Scientist: The target is a response regulator from Myxococcota: MRILVVEDQDSIRKMIEALVQARGYSVTAVANGAKAIDVATTDPPKLVLLDLMLPGQYDGFEVCRRLRADPTTRSIPVIIISALDDPDSRAKATDAGANAYYTKPFSPIALLKEIERQVGAG

The starting nanobody, numbered sequentially along its chain, is: QVQLVESGGGLVQSGDSLRLSCTASGRLSGGRLMGWYRQAPGKRRELVADILNEDMTMYADSVKGRFTISRDNTKDTVYLQMNSLKPEDTAVYYCNAIDIGLLEEYWGKGTQVTVSS

Predicted starting complex, target first:
Amino acid sequence: MRILVVEDQDSIRKMIEALVQARGYSVTAVANGAKAIDVATTDPPKLVLLDLMLPGQYDGFEVCRRLRADPTTRSIPVIIISALDDPDSRAKATDAGANAYYTKPFSPIALLKEIERQVGAG
Amino acid sequence: QVQLVESGGGLVQSGDSLRLSCTASGRLSGGRLMGWYRQAPGKRRELVADILNEDMTMYADSVKGRFTISRDNTKDTVYLQMNSLKPEDTAVYYCNAIDIGLLEEYWGKGTQVTVSS
């Protein structure tokens, strides 16, 4: 099973990758939204971990919307990991089609449990 | 059974520094994520900092640039260097360890940090 991790901060991205790999998943980790969309459509992952605050053309909201618009990726679970904690950001993420929302800094054990729940649901 | 023992808390003045340490006794199987949480009166317990290794750290925005998490070469002891302390940092600080392989979480009893203005 492969998980796509989309996170631009190196230390956080490496930590998530190591945690997820230690649970037995394969991981593709990318640092920007355009690469995330490209990877997800070329080789659809089982789940996407997605930061909302990404550099470049596509922020995390736009990445999520584009994944939902494409039949190849429409059904893939998306878990948001974001420094944004306000109700408007949470509502925007829900409207974009996110399945769950975790604010940074997140509980690692809660995140790992949510990943396994989402993967098992599908 | 894993036990986590914190030390280094206390009463200090605004602007001071403290160094917390946490030592794990017993064996953790699999990968080990260690870190610090804090709980101020009337607030939820929040993550302050986590470390898997020197390149794999996470910090709360409120402490970034002021606090530094580190661990020794054995991964059995984790430290939190707290600089430029503010009254808002007043809380009970808890050491946390996660055995990633077993997906089990362990907590210390906590150490009080009080920062007077």

All structures and outcomes here come from comparing computed predictions, not from measurement.

What happens with valine in place of Leu52, tyrosine in place of Met56, glutamine in place of Thr57 and tyrosine in place of Gly101?

Colleague: In the binder's CDR2, Leu52 grazes target Met15 and Ala18, while Met56 rests against both and Lys14. The backbones of Thr57 and CDR3's Gly101 hydrogen-bond to target Ser11 and Arg23, respectively. The variant comes out far behind in the prediction, with no reliable pose to explain why.

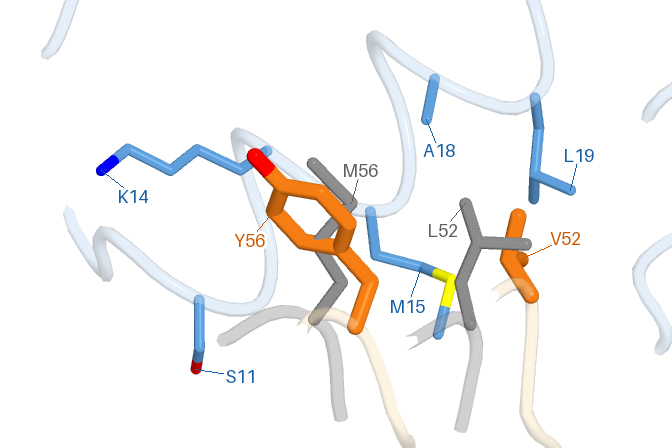
Tyrosine in place of Met56 and valine in place of Leu52 near target Met15 and Ala18, with old side chains gray, new ones orange and target residues blue. Dashes in these pictures mark polar contacts in a single prediction; a bond that most other predictions lack is treated as absent in the text.

Scientist: And leucine in place of Ile100, with phenylalanine in place of Leu103?

Colleague: These CDR3 residues share target Arg23; Ile100 also meets Leu19, and Leu103 meets Leu112 and Lys113. Predicted binding is much weaker, and the pose is too uncertain to interpret.

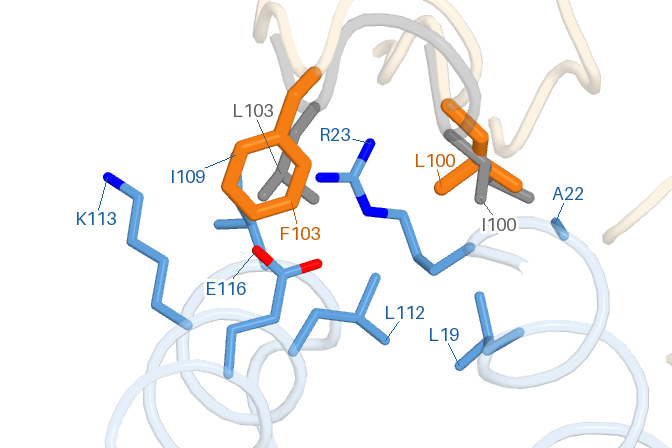
Leu100 and Phe103 substitutions near target Leu19, Arg23 and Leu112.

Scientist: What about tyrosine in place of Met56, valine for Tyr59, methionine for Ile98 and glutamate for Leu103?

Colleague: Met56 and Leu103 lie against target helices, Ile98 contacts target Pro108 and Ile109, and Tyr59 has no steady partner. This falls far behind, without a dependable pose.

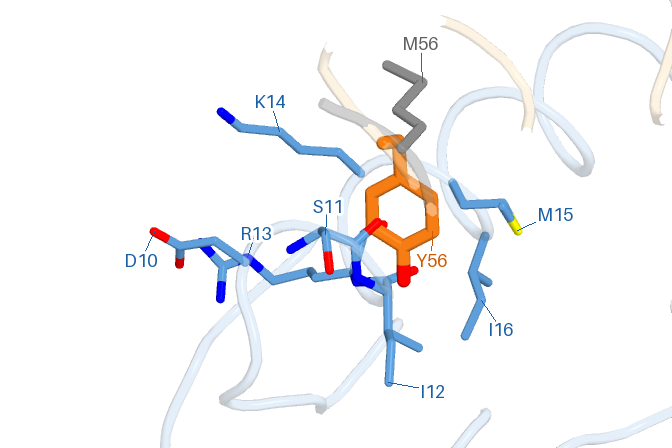
The Tyr56 substitution, laid onto the earlier design's pose, near target Lys14 and Met15.

Scientist: Within CDR2, how about isoleucine in place of Leu52, glutamine for Met56, tyrosine for Thr57 and lysine for Met58?

Colleague: The first three line the target helix from Ser11 to Ala18; Met58 bridges target Met15, Pro105 and Phe106. Predicted binding is far weaker. Losing both hydrophobic methionines may matter, but no trustworthy pose supports that guess.

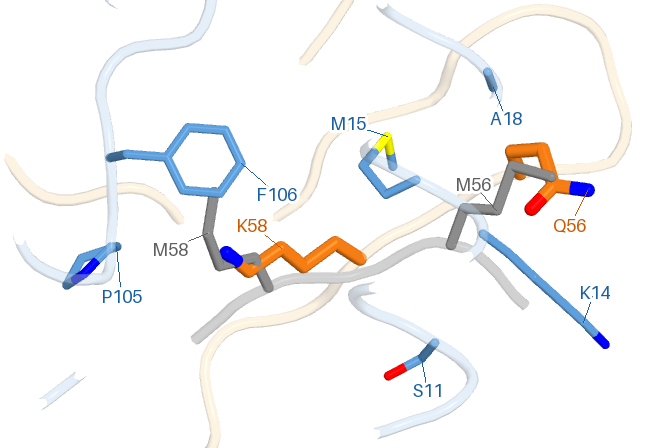
Gln56 and Lys58 substitutions near target Met15, Ala18 and Phe106.

Scientist: And asparagine in place of Asp50, with glutamine in place of Met56?

Colleague: CDR2's Asp50 brushes target Met15 and Pro108, and Met56 covers Lys14, Met15 and Ala18. This comes out ahead and becomes the parent sequence. Gln56 keeps only Ala18, while binder Leu52 settles against Ala18 and Leu19. The Ser11 hydrogen bond and some other packing disappear, so the contacts don't readily explain the gain.

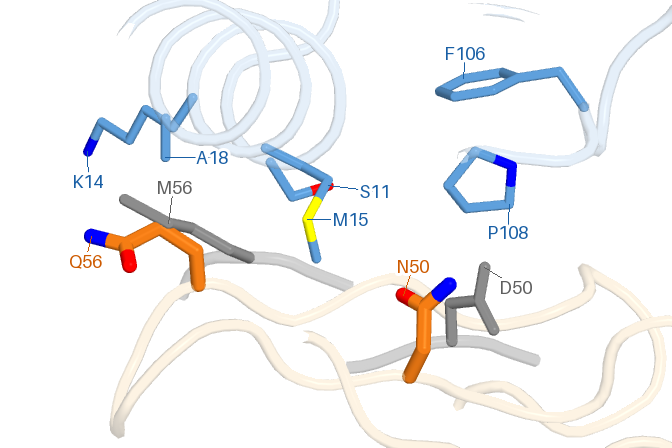
Gln56 and Asn50 substitutions near target Met15, Ala18 and Pro108.

Scientist: What of tryptophan in place of both Gln56 and Met58, asparagine for Gly101 and aspartate for Glu104?

Colleague: On the target, Gln56 meets Ala18, Met58 meets Ile12 and Met15, Gly101 bonds to Arg23, and Glu104 skims Ile109. Predicted binding weakens. Both tryptophans reach Met15 while binder Leu33 loses it, suggesting that the large rings crowd this patch.

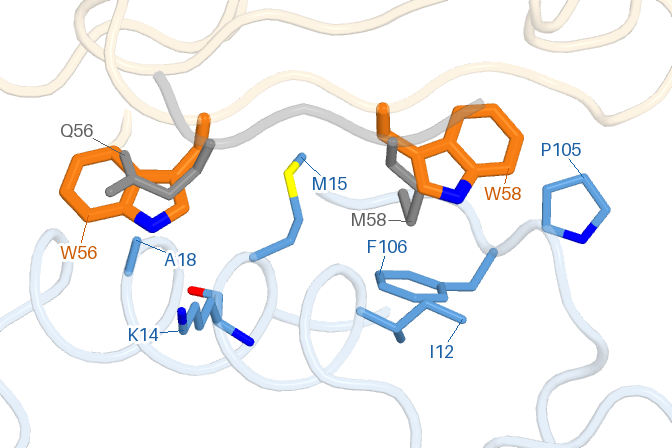
Trp56 and Trp58 substitutions near target Lys14, Met15 and Ala18.

Scientist: And valine in place of Gln56, with alanine in place of Leu102?

Colleague: Gln56 contacts target Ala18, and CDR3's Leu102 just reaches Arg23. Predicted binding is stronger, making this the parent sequence. Val56 touches both Met15 and Ala18, while Ala102 stays peripheral. A compact hydrophobic side chain plausibly suits that nonpolar helix face, though neither substitution is tested alone.

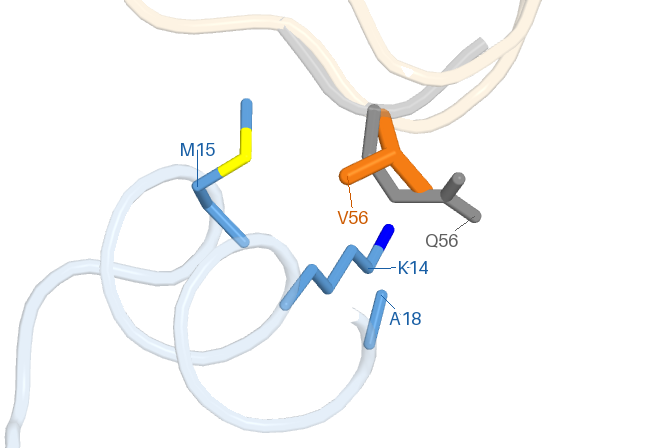
The Val56 substitution beside target Lys14, Met15 and Ala18.

Scientist: How about methionine in place of Leu33, valine for Asn50, arginine for Ile98 and tyrosine for Glu104?

Colleague: CDR1's Leu33 sits among target Met15, Leu19 and Pro108, and Ile98 against Pro108 and Ile109; the other two make glancing contacts. The variant lands far behind, with no reliable pose. Burying arginine's charge in this hydrophobic patch could be costly.

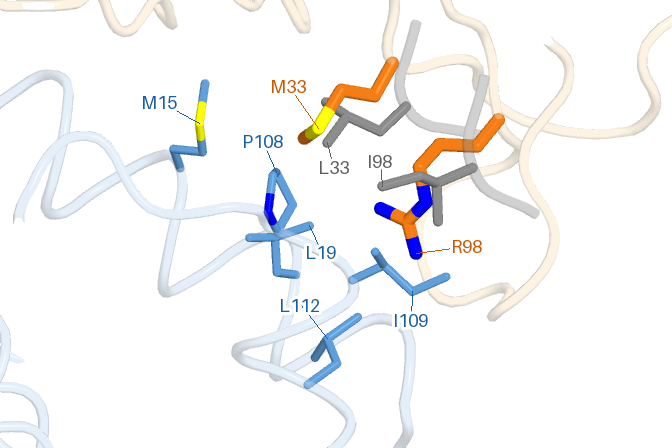
Met33 and Arg98 substitutions near target Met15, Pro108 and Ile109.

Scientist: What about methionine in place of Leu33 with just serine in place of Asn50?

Colleague: Both old residues face target Met15 and Pro108, Asn50 only lightly. This comes out behind. Both replacements keep the same partners, so the contacts leave the loss unexplained.

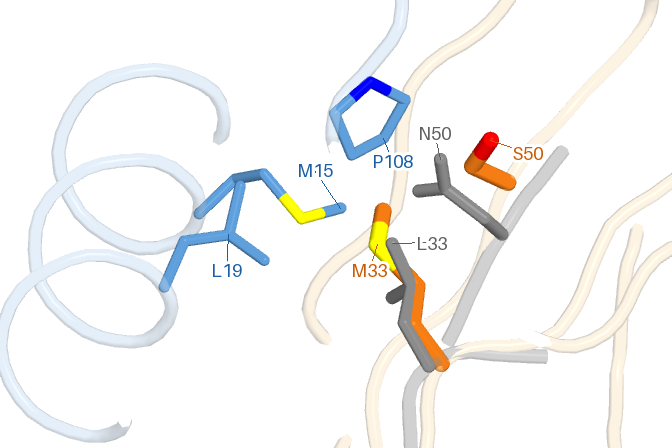
Met33 and Ser50 substitutions near target Met15, Leu19 and Pro108.

Scientist: And tyrosine in place of Leu33, with valine in place of Leu103?

Colleague: Leu33 occupies the target's Met15 patch, and Leu103 spans Arg23, Leu112 and Lys113. Binding is predicted to be weaker. Tyr33 hydrogen-bonds to Met15's backbone and Val103 adds Ile109, but binder Leu52 and Val56 both lose Ala18. The ring may nudge CDR2 away from the helix.

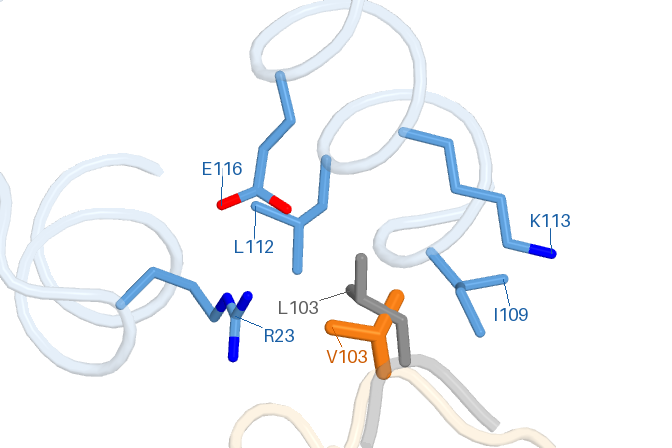
The Val103 substitution near target Arg23, Ile109 and Leu112.

Scientist: What does valine in place of Thr57 do alongside phenylalanine in place of Leu103?

Colleague: Thr57 now only grazes target Ser11 and Met15, while Leu103 lies against Arg23, Leu112 and Lys113. The variant falls behind. Val57 remains marginal, and Phe103 extends to target Glu116. The ring may fit less comfortably despite its reach.

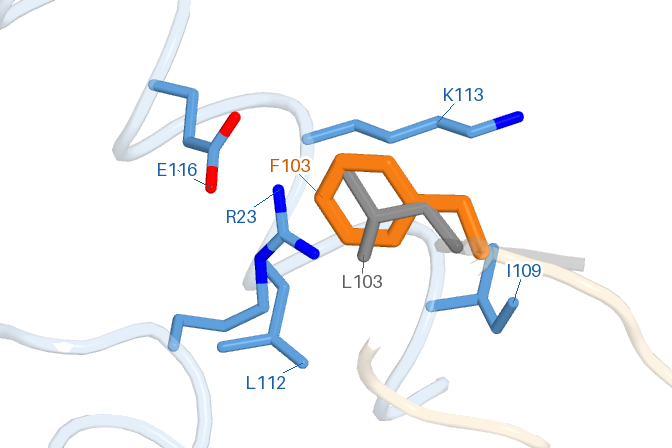
The Phe103 substitution near target Arg23, Lys113 and Glu116.

Scientist: And glycine in place of Ser29, with leucine in place of Gly101?

Colleague: CDR1's Ser29 has no lasting contact, and Gly101 bonds to target Arg23. The prediction is about level, so the parent sequence stays. Leu101 keeps the bond, presumably because it depends on the backbone rather than the side chain.

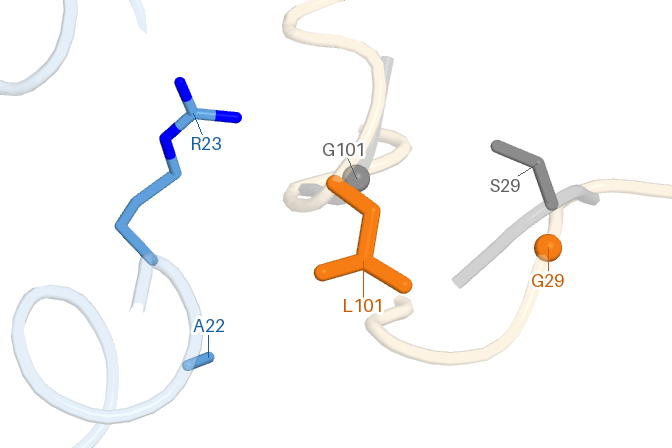
Leu101 and Gly29 substitutions, with target Ala22 and Arg23.

Scientist: How about valine in place of Ile100 and tyrosine in place of Leu103?

Colleague: Ile100 covers target Leu19, Ala22 and Arg23, and Leu103 also flanks Arg23. Predicted binding is much weaker. Tyr103 gains hydrogen bonds to Arg23 and Glu116, but the shorter Val100 loses Leu19. Polar bonds that compete with water may not repay lost hydrophobic packing.

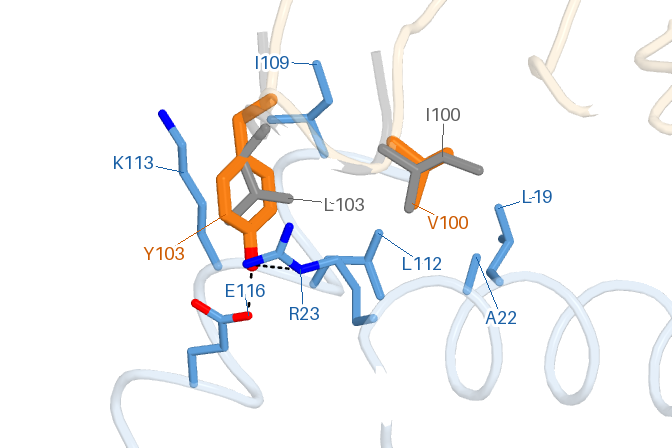
Tyr103 and Val100 substitutions near target Leu19, Arg23 and Glu116.

Scientist: And phenylalanine in place of Leu33, valine for Ile98, methionine for Ile100 and glutamine for Glu104?

Colleague: The first three cover the target's hydrophobic surface around Leu19 and Pro108, while Glu104 brushes Ile109. This comes out behind. Met100 adds target Leu112, but Val98 loses Pro108 and CDR2 loses Ala18. Valine may be too short at 98, or the ring too bulky at 33.

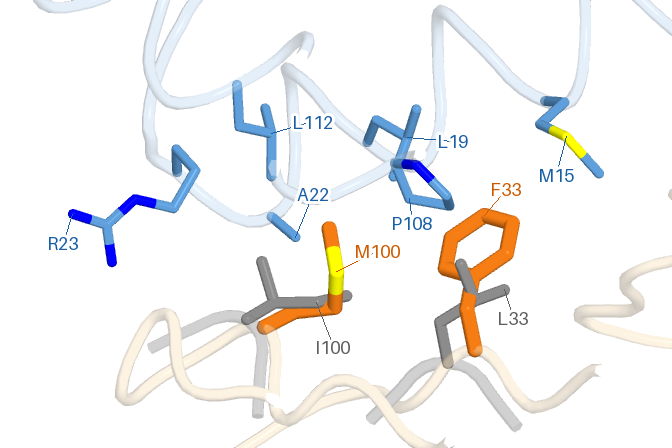
Met100 and Phe33 substitutions near target Met15, Leu19 and Leu112.

Scientist: What about isoleucine in place of both Leu33 and Asn50, valine for Ile98 and tyrosine for Ile100?

Colleague: The first three surround target Pro108, and Ile100's backbone bonds to Arg23. Predicted binding weakens. Ile50 sits more firmly against Met15 and Pro108, but Val98 loses Pro108, Tyr100 loses Arg23, and CDR2 loses Ala18. Those losses probably outweigh the added packing.

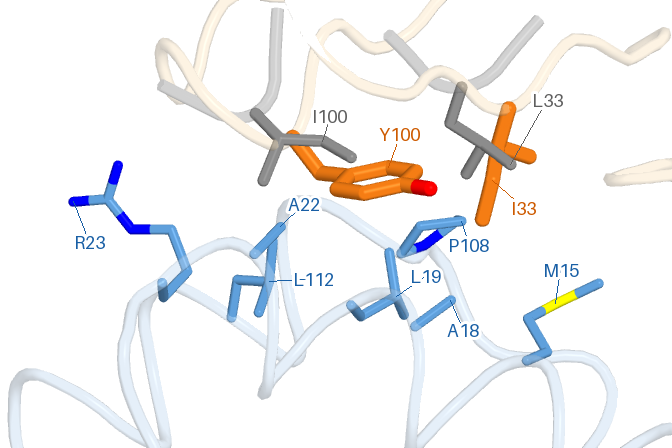
Tyr100 and Ile33 substitutions near target Leu19, Arg23 and Pro108.

Scientist: And phenylalanine in place of Leu33, histidine for Leu52, phenylalanine for Val56 and glutamate for Leu103?

Colleague: The first three contact the target helix bearing Met15 and Ala18; Leu103 meets Arg23, Leu112 and Lys113. The prediction puts this behind. Glu103 forms a salt bridge with Arg23 but loses Lys113 and approaches target Glu116, so repulsion may offset the attraction.

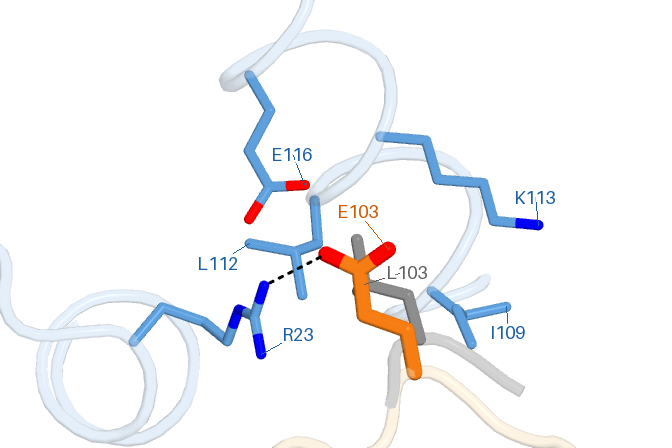
The Glu103 substitution near target Arg23, Lys113 and Glu116.

Scientist: What of tyrosine in place of Asn50, arginine for Leu52, and leucine for both Val56 and Ile100?

Colleague: Asn50 skims target Met15 and Pro108, Leu52 and Val56 share Ala18, and Ile100 covers Leu19, Ala22 and Arg23. Predicted binding is weaker. Tyr50 leans on Pro108, but Arg52 scarcely reaches Ala18, Leu56 shifts to Lys14, and Leu100 holds Arg23 only through its backbone bond. Looser packing along the helix is a likely cause.

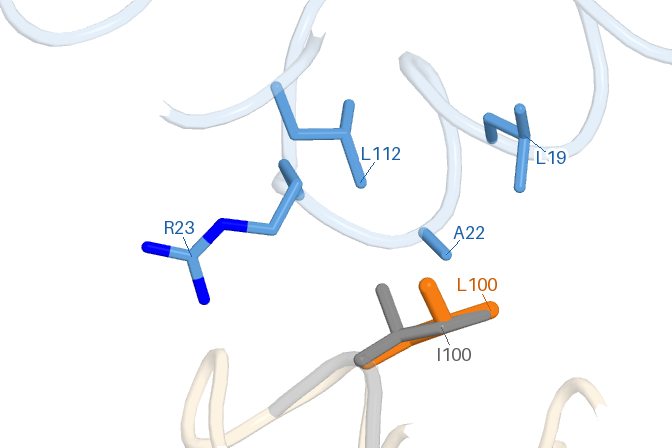
The Leu100 substitution near target Leu19, Ala22 and Arg23.

Scientist: And tryptophan in place of Arg32, aspartate for Asn50, arginine for Met58 and leucine for Gly101?

Colleague: CDR1's Arg32 has no steady partner. On the target, Asn50 grazes Met15 and Pro108, Met58 contacts Met15 and Phe106, and Gly101 bonds to Arg23. This comes out ahead and becomes the parent sequence. Arg58 keeps Met15 and hydrogen-bonds to Phe106's backbone, while contacts at the other three positions are unchanged. Arginine's nonpolar stem and polar tip may suit this spot, though no variant isolates it.

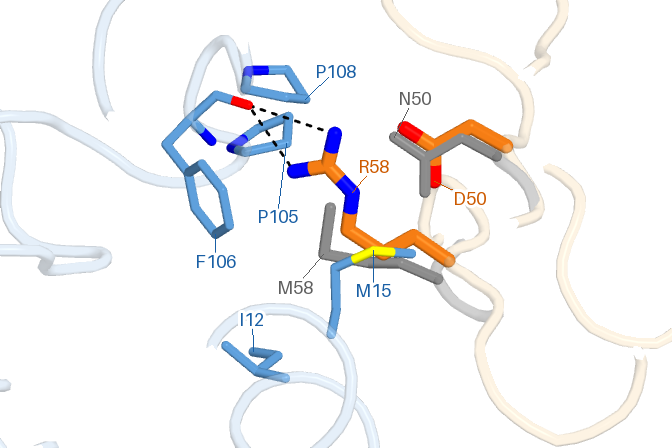
Arg58 and Asp50 substitutions near target Met15, Phe106 and Pro108.

Scientist: How about isoleucine in place of Leu33 and tyrosine in place of Glu105?

Colleague: Leu33 now contacts target Met15 and Pro108, and CDR3's Glu105 rests on Ile109. The variant falls behind. Those contacts persist and Tyr105 hydrogen-bonds to target Ser107, but binder Ile100 loses Ala22, perhaps because CDR3 shifts.

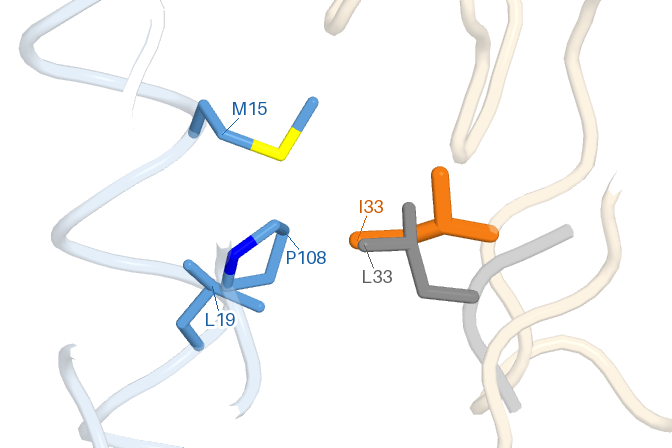
The Ile33 substitution near target Met15, Leu19 and Pro108.

Scientist: Which design is best overall?

Colleague: The one carrying Trp32, Val56, Arg58, Leu101 and Ala102, with Asp50 restored, is far ahead of the start in the prediction: QVQLVESGGGLVQSGDSLRLSCTASGRLSGGWLMGWYRQAPGKRRELVADILNEDVTRYADSVKGRFTISRDNTKDTVYLQMNSLKPEDTAVYYCNAIDILALEEYWGKGTQVTVSS

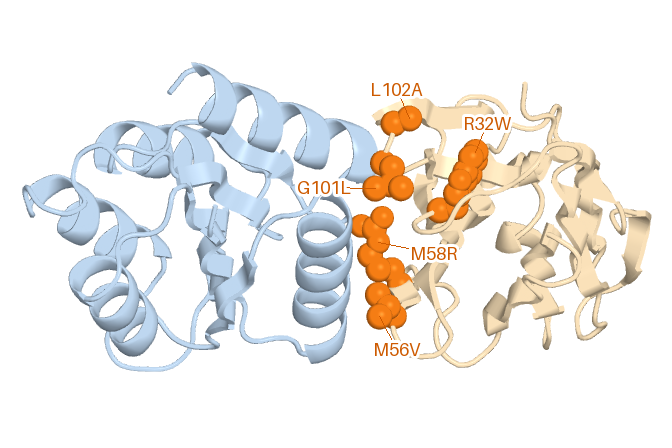
The final complex, with the target pale blue, the binder pale orange and side chains that differ from the start as orange spheres.

Scientist: What does this target want from a binder?

Colleague: The predictions favor aliphatic side chains fitted to a largely hydrophobic surface. Binder Leu33 covers target Met15 and Pro108, Val56 covers Met15 and Ala18, and framework Leu47 meets Pro105. In CDR3, Ile98 covers target Pro108 and shares Ile109 with binder Glu105, while Ile100 and Leu103 flank target Arg23.

The favored hydrogen bonds involve backbone: from binder positions 100 and 101 to Arg23, and from a long donor at 58 to target Phe106. Position 101 accepts glycine or leucine.

Variants with aromatic rings at 33, 56, 100 or 103, valine at 98 or 100, or charge at 98 or 103 all come out behind, although always alongside other substitutions. The predictions favor preserving close hydrophobic packing over trading it for extra hydrogen bonds.